Q: The target is an NAD(P)-binding protein from Cerrena zonata.

Target sequence: MVSWLVTGSNRGIGLGFIRKLSADPNNIVFAVTRNKSTSSDLLELESRLKNVHVLQADITDVPSLRNIATEVGKVTGGTLDVLVNNGAYLPQERADYTLDMYDGKEDLLDEDFGNFFKVNTLGVIKTINVFLPLLRKASQTSLAKIITISSGAGDSEFVVNTAFDSVAAYSVSKAAVNMVTAKYAARFKGENLLFLSISPGLVNTHPEIPEEVVLESLRPIITKFQTSYPEWDGKPLTPEQSVTTVLDIVSRLTTKDSGASLTHNGGTKDWL

Starting minibinder: MTEKEETALRAFEILKKIEEEEDDDDDDDGGGDDDDDDFNDFFILRQIFNYLKKYAKDNNLSKIFGEKDLSLDR

Folding the sequences together gives this model.
Amino acid sequence: MVSWLVTGSNRGIGLGFIRKLSADPNNIVFAVTRNKSTSSDLLELESRLKNVHVLQADITDVPSLRNIATEVGKVTGGTLDVLVNNGAYLPQERADYTLDMYDGKEDLLDEDFGNFFKVNTLGVIKTINVFLPLLRKASQTSLAKIITISSGAGDSEFVVNTAFDSVAAYSVSKAAVNMVTAKYAARFKGENLLFLSISPGLVNTHPEIPEEVVLESLRPIITKFQTSYPEWDGKPLTPEQSVTTVLDIVSRLTTKDSGASLTHNGGTKDWL
Amino acid sequence: MTEKEETALRAFEILKKIEEEEDDDDDDDGGGDDDDDDFNDFFILRQIFNYLKKYAKDNNLSKIFGEKDLSLDR
């Protein structure tokens, strides 16, 4: 039995993780959502599958995280094998802002960067620290893994090569979380713990939208990205495709890889 | 309407349904409308809204799409 906890599970890539993991009866899957009562897809899975547990917490609220850690410990006997930090803050009122557009709008600059950092960086630290006792207990008998879903948008080389000058607060928060991964890897070197940041790639989380519309809407971005990544076919991944590749990569990693920031292709530069 | 115009309208209706479901989920707490969102979901949806808004204007479809409903700024 392998125990998994996934934050941000109610839709998109997070729900993709829950669906893929729960299909294996050798997994116990803890799906974390901010609002359990409105997470209908998760509740359907929990009602049908005995290996799915839906838990309610906010990754910025340590008391709520401690409550679900207690519940996890009761089910597993005090262990957690894999933590997947997928929950993120994405309000994009100023998503099209370049950094210079904040001149004269410093209150908005402070607000945006503060909010992204609190959730995407500090929320990850809070979640790891709360579950660390369970992860370290599991590490006494097997490799325990802490997987943080990051982004190529947080990689400075990708940003420069593609001229991706928007969503700066998001980018900075994901670059910061990659350093968090490295700091944990350094702190727990010698223990059987793997700390990893990994990008899911560019993922279309709404496959119900006609593909023609998706591709045409993205055409300017696709053209710009293909200048630096000419082997990319220009098509976003589905959540299932992304999750499948991420889980395959994670399954092959060891403590020698701890602290890395990887693409969904398992490299350090093949972001698309 | 052409097949391409019908496809665009269908996509717009799907986006409106997605927006309505997200508003319902987030109205209760005011704490964050994005806790379970990821970058790909929001980023791609924003590009699609912008594309459909421009498509509607370029093809004289704003009345059929409902101009107010195409605004991301509200």
């Amino acid at each position: 039995m392998v125990s998994w906890l996934v934050t941000g599970s109610n839709r998109g890539i997070g729900l993709g993780f829950i669906r893929k993991l729960s299909a294996d009866p050798n997994n116990i899957v803890f799906a974390v959502t901010r609002n359990k009562s409105t997470s209908s897809d998760l509740l359907e899975l929990e009602s049908r599958l005995k290996n799915v547990h839906v838990l309610q917490a906010d990754i910025t609220d340590v008391p709520s995280l401690r409550n679900i850690a207690t519940e996890v410990g009761k089910v597993t006997g005090g262990t957690l094998d894999v933590l997947v930090n997928n929950g993120a803050y994405l309000p994009q009122e100023r998503a099209d802002y370049t950094l210079d557009m904040y001149d004269g709008k410093e209150d908005l600059l402070d607000e945006d960067f503060g909010n992204f950092f609190k959730v995407n960086t500090l929320g990850v630290i809070k979640t790891i620290n709360v579950f660390l006792p369970l992860l370290r207990k599991a590490s006494q008998t097997s490799l325990a893994k802490i997987i943080t879903i990051s982004s190529g948008a947080g990689d400075s080389e990708f940003v420069v090569n593609t001229a991706f000058d928007s969503v700066a607060a998001y980018s900075v928060s994901k670059a910061a979380v990659n350093m968090v991964t490295a700091k944990y890897a350094a702190r727990f070197k010698g223990e059987n713990l793997l700390f990893l940041s990994i990008s899911p790639g560019l993922v279309n989380t709404h496959p119900e939208i006609p593909e023609e519309v998706v591709l045409e809407s993205l055409r300017p971005i696709i053209t710009k990205f293909q200048t630096s990544y000419p082997e990319w076919d220009g098509k976003p991944l589905t959540p299932e495709q992304s999750v499948t590749t991420v889980l395959d990569i994670v399954s092959r990693l060891t403590t020698k890889d701890s602290g890395a920031s990887l693409t969904h292709n398992g490299g350090t530069k093949d972001w698309l | 309407m052409t097949e391409k115009e019908e496809t665009a309208l269908r996509a717009f209706e799907i986006l409106k349904k997605i927006e309505e479901e997200e508003d319902d989920d987030d109205d209760d707490d005011g704490g964050g409308d994005d806790d379970d969102d990821d970058f790909n979901d929001f980023f791609i949806l924003r590009q699609i809204f912008n594309y459909l808004k421009k498509y509607a204007k370029d093809n004289n479809l704003s009345k059929i799409f409902g101009e107010k409903d195409l605004s991301l700024d509200r």

A: All structures and changes in binding discussed here are computed, and none is confirmed by measurement.

Q: Were the binder to carry D25N, G31S and L52N, how would it fare against its parent, the best design so far?

A: Far worse, by prediction. Binder L52, in helix 2, rests against target V213, while loop residues D25 and G31 only graze the target. The variant cannot be placed with confidence. Putting a polar amide beside a valine may be the cause, but the edits are not separated. The starting design remains the parent.

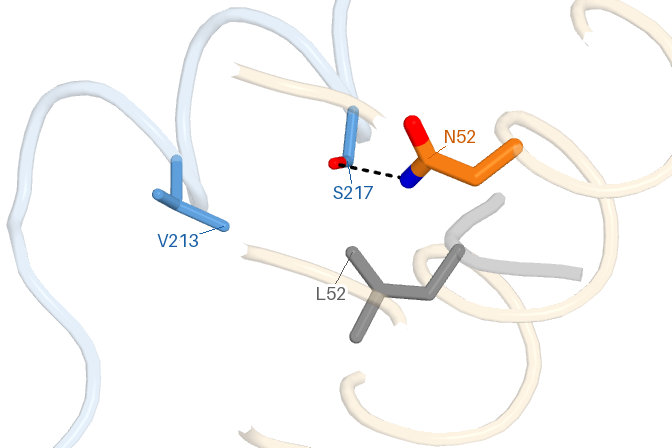
L52N beside target V213 and S217, with the old side chain gray, the new one orange and target residues blue. Each close-up shows one of several predicted models, with close polar atoms joined by dashes; the text goes by what most predictions agree on, which may be fewer bonds.

Q: Is the T7P, N40M, I48L variant predicted to be the better binder?

A: No, it is predicted worse and is dropped. Binder N40 hydrogen-bonds to the backbone of target G201 and V203, and methionine loses those bonds, a plausible cost. Binder L48 keeps the isoleucine's partners and adds target V213. Binder P7 still meets target P210, though proline may disturb helix 1.

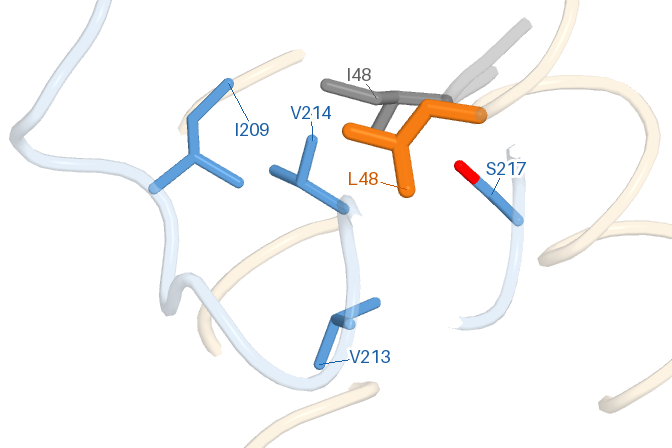
I48L among target I209, V213, V214 and S217.

Q: Do R10V, G32D and R46V leave binding better or worse than the parent's?

A: Worse in the model, so the parent stays. Binder R46 hydrogen-bonds to the backbone of target Q92, whereas valine can only lean against that residue. Binder positions 10 and 32 remain marginal. The lost bond may matter, as may packing lost elsewhere, including binder I44 against target L202.

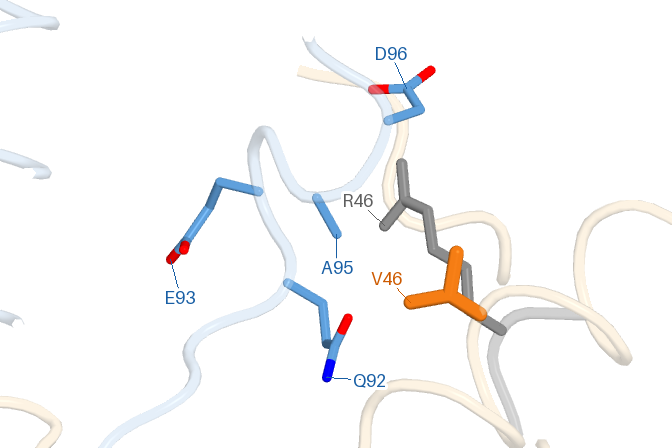
R46V near target Q92, E93, A95 and D96.

Q: Can E22N, D36N and D38H be regarded as beneficial?

A: No, they are predicted to be inconsequential and are not kept. Binder position 22 loses its salt bridge to target R11, and position 36 its hydrogen bond to target T33. Meanwhile, binder H38 keeps target I13 and adds P200, and binder D35 gains a hydrogen bond to the backbone of target R34. Gains and losses may cancel.

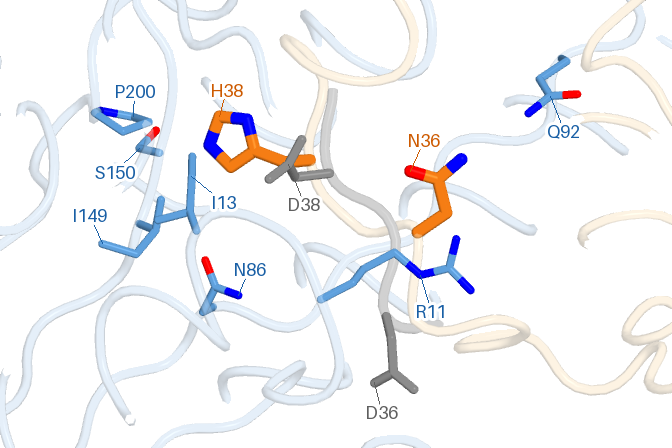
D36N and D38H with target R11, I13, P200 and nearby residues.

Q: Do R10E, D37R and Q47E make this a weaker binder?

A: No, computed binding is about unchanged, and the parent stands. Binder D37 forms a salt bridge with target R11, and arginine puts a like charge there instead, which suggests the bridge contributes little. Binder E10 settles against target P210, perhaps compensating, while binder E47 keeps target L218 and I221 but leaves S217.

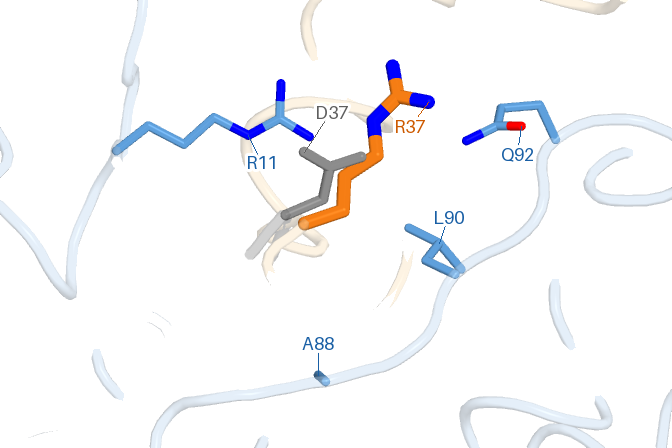
D37R near target R11, A88, L90 and Q92.

Q: Suppose this step introduces E22Y, F42W and D73L. What happens to binding?

A: Predicted binding increases, and this variant becomes the parent. Binder Y22 trades the salt bridge for packing against target R11 and a hydrogen bond to target H206. At binder position 42, phenylalanine touches target Q92 and A95, while the larger tryptophan reaches L90, A95 and V167, a more hydrophobic set. Binder position 73 has no lasting contact either way, so the aromatics are the likelier contributors, though neither is tested alone.

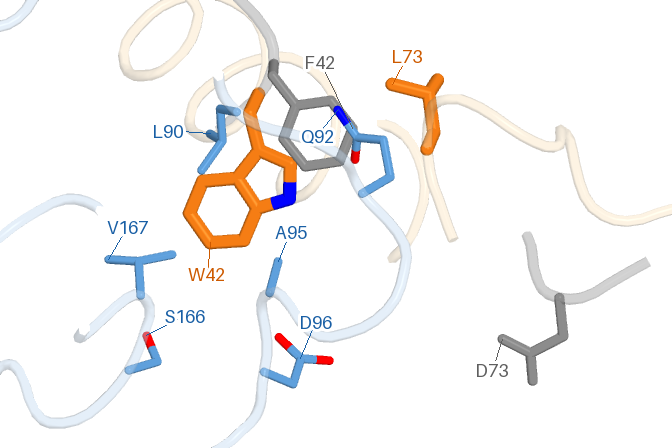
F42W and D73L, with target residues including L90, Q92, A95 and V167.

Q: How would the binder fare with Y22A, Q47E and Y51E?

A: It is expected to be far worse, with no reliable placement on the target, so the edits are discarded. Alanine removes the binder ring that meets target R11 and H206. Binder Y51 lies across target V213, E216 and S217, where glutamate would offer less surface and might repel E216. Q47E appeared earlier in a neutral step, so suspicion falls on the lost tyrosines.

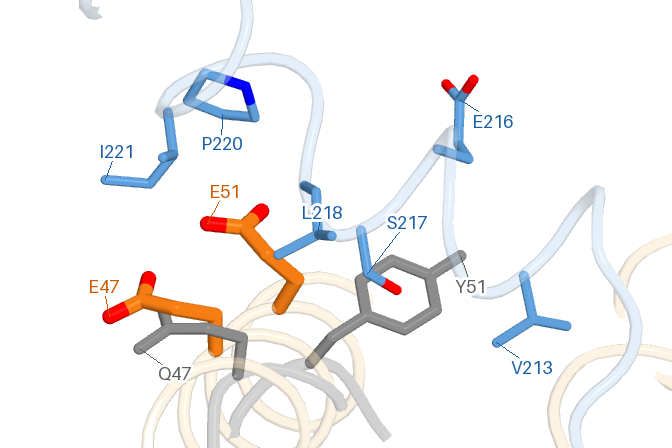
Q47E and Y51E beside target V213, E216, S217, L218, P220 and I221.

Q: Is the variant with D34E, D38Q and L45A predicted to bind better?

A: No, it is predicted worse, and the parent is retained. Binder D34 has a backbone hydrogen bond with target A88; E34 instead touches target I59 and sits near the like-charged D58. Binder position 38 remains peripheral. Binder A45 still meets target H206, but binder I18 loses its packing there and Y22 its hydrogen bond. Repulsion and a looser fit around the histidine could both contribute.

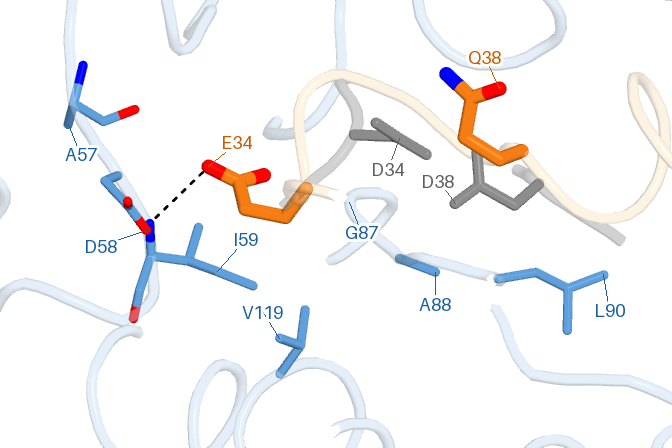
D34E and D38Q with target D58, I59, A88, L90 and their neighbors.

Q: Tell me whether A8H, D37M and Q47S leave binding better or worse.

A: Better, as modelled, and all three pass into the new parent. Binder A8 and D37 have no persistent partners in the outgoing parent. Now H8 meets target V213, M37 meets target L90, and binder I18 adds target I209. The shorter binder S47 only skims target S217, L218 and I221, so the added hydrophobic contact plausibly outweighs the glutamine's packing.

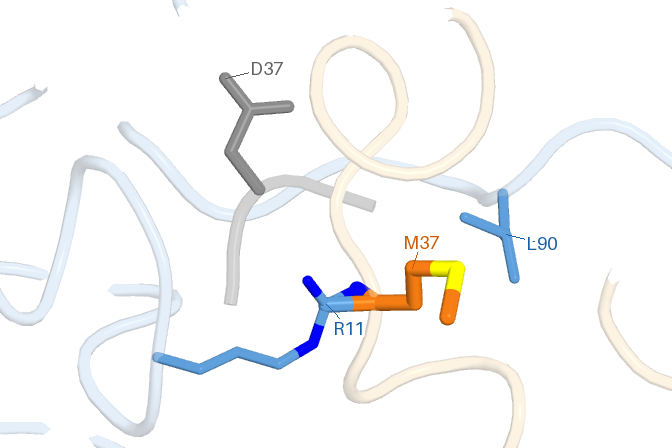
D37M near target R11 and L90, with the old binder laid onto the new pose.

Q: Are D34L, I44L and N50D beneficial for engaging the target?

A: No, they make little predicted difference and are left out. Binder I44 contacts target L202, N204 and P236, while leucine contacts N204 and H206, so a similar hydrophobic side chain seems to serve about equally. Binder position 34 only brushes the target before and after, and position 50 makes no consistent contact.

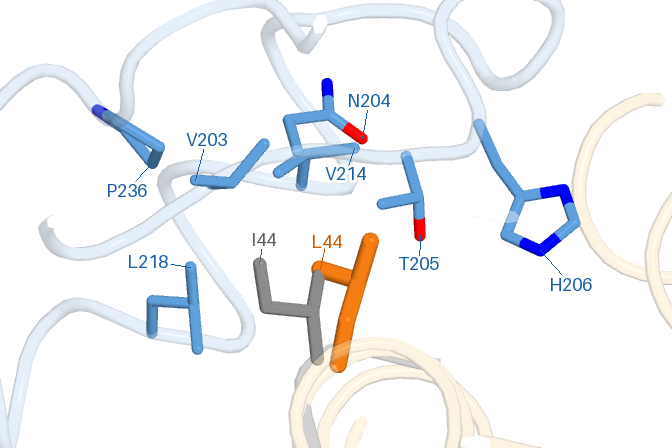
I44L with target N204, H206, P236 and surrounding residues.

Q: Do T7I, D36P and E67Q weaken the binder?

A: No, expected binding is about the same, and the parent is unchanged. Binder position 7 sits against target P210 with either side chain. Binder P36 exchanges packing against target N10 for a backbone hydrogen bond to target R11, possibly an even trade. Binder position 67 has no regular partner in either form.

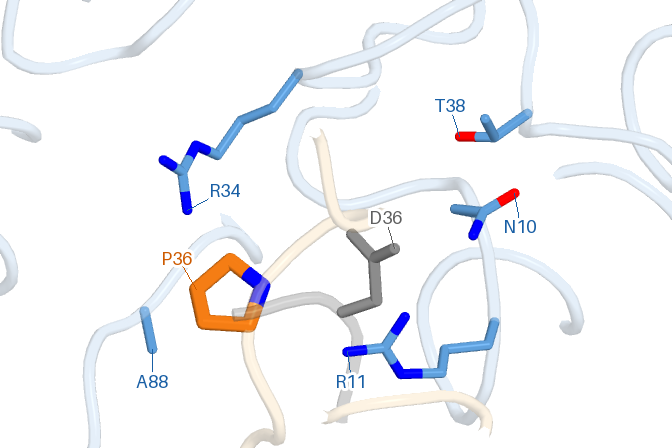
D36P near target N10, R11, R34, T38 and A88.

Q: What happens to binding with Y22E, M37D and D38M?

A: Computed binding decreases, so the parent stays. Binder E22 loses the tyrosine's contact with target R11 without restoring the original salt bridge. Binder D37 gives up target L90, and binder M38 lacks the hydrogen bond that the parent's aspartate makes to the backbone of target I13. The result fits a useful role for Y22 and M37, but the whole binder also shifts, which blurs the cause.

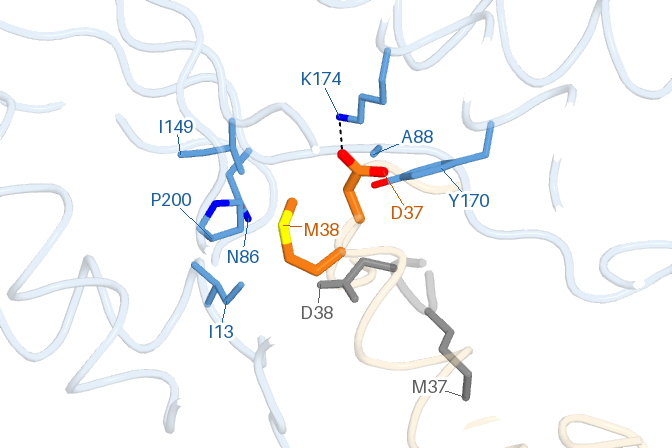
M37D and D38M near target I13, N86, A88, I149 and Y170, with the old binder laid onto the new pose.

Q: Were the binder to carry H8Y, F39L and L45F, how would it compare?

A: Far worse in the prediction, and it is set aside. The contacts do not explain so large a drop. Binder Y8 keeps target V213, binder L39 keeps target V167 and Y170 and adds L90, and binder F45 keeps target H206 and adds I209. The visible loss is binder Y51 leaving target V213.

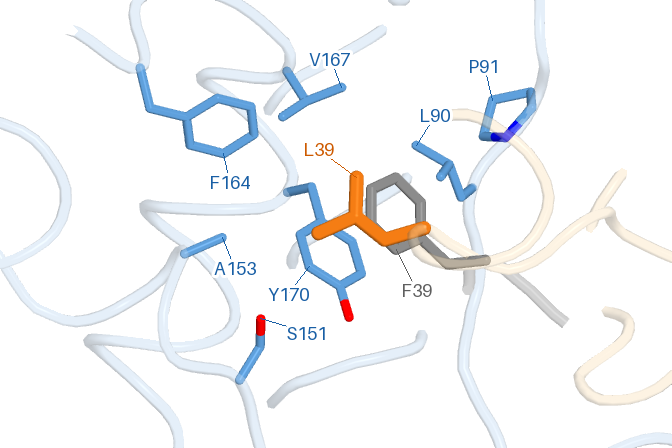
F39L among target residues including L90, F164, V167 and Y170.

Q: Is the D27Y, N40S, F43L variant predicted to be the better binder?

A: No, it is predicted comparable and is not adopted. Binder S40 preserves the hydrogen bonds to the backbone of target G201 and V203 that methionine lost, suggesting that a small polar side chain suits this spot. Binder L43 keeps target I221 but loses F164 and L202, perhaps offset by gains such as binder I44 against target L218. Binder Y27 merely grazes target R34.

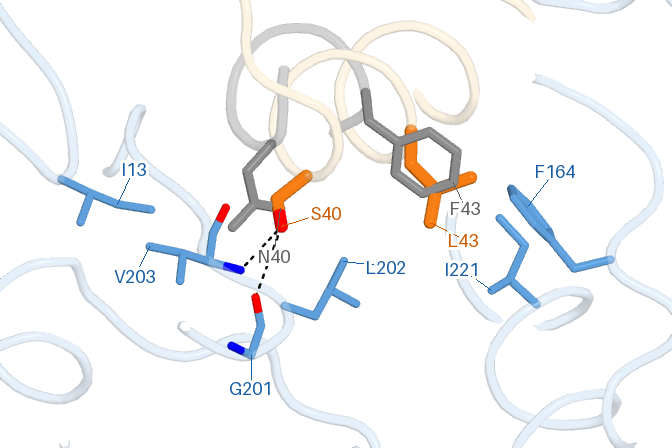
N40S and F43L with target I13, F164, G201, L202, V203 and I221.

Q: Which design comes out best overall?

A: The one carrying E22Y, F42W and D73L together with A8H, D37M and Q47S. It is predicted to bind better than the start, and its interface is modelled with confidence.

Final sequence: MTEKEETHLRAFEILKKIEEEYDDDDDDDGGGDDDDMDFNDWFILRSIFNYLKKYAKDNNLSKIFGEKDLSLLR

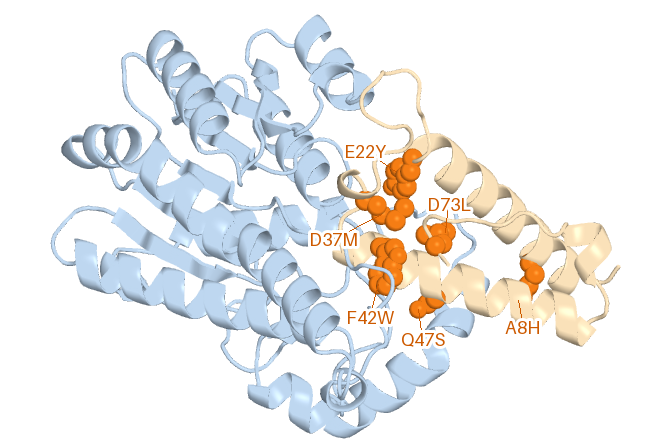
The final complex, with the target pale blue, the binder pale orange and side chains that differ from the start as orange spheres.

Q: What does this target want from a binder?

A: The predictions favor hydrophobic packing around a polar anchor on helix 2. At the anchor, binder position 40 offers asparagine or serine to the backbone of target G201 and V203, and binder D41 hydrogen-bonds to target T205 and H206. Around it, binder F39 meets target V167 and Y170, and binder W42 covers target L90, P91 and A95. Aliphatic side chains at binder positions 44, 45 and 48 follow the target from L202 to S217, and binder Y51 and L52 lie against target V213.

Beyond that helix, the models favor binder H8 against target V213, I14 and I18 against target I209, Y22 against target R11, and M37 against target L90. The starting salt bridges to target R11 look dispensable, and binder positions 36, 43 and 47 appear tolerant.

The predictions argue against removing the hydrogen bonding at binder position 40, stripping the ring from 22, or placing glutamate at 51 or asparagine at 52. Steps containing F39L, R46V, or a smaller or larger residue at 45 also fare poorly. Because every step combines edits, each of these preferences remains an inference.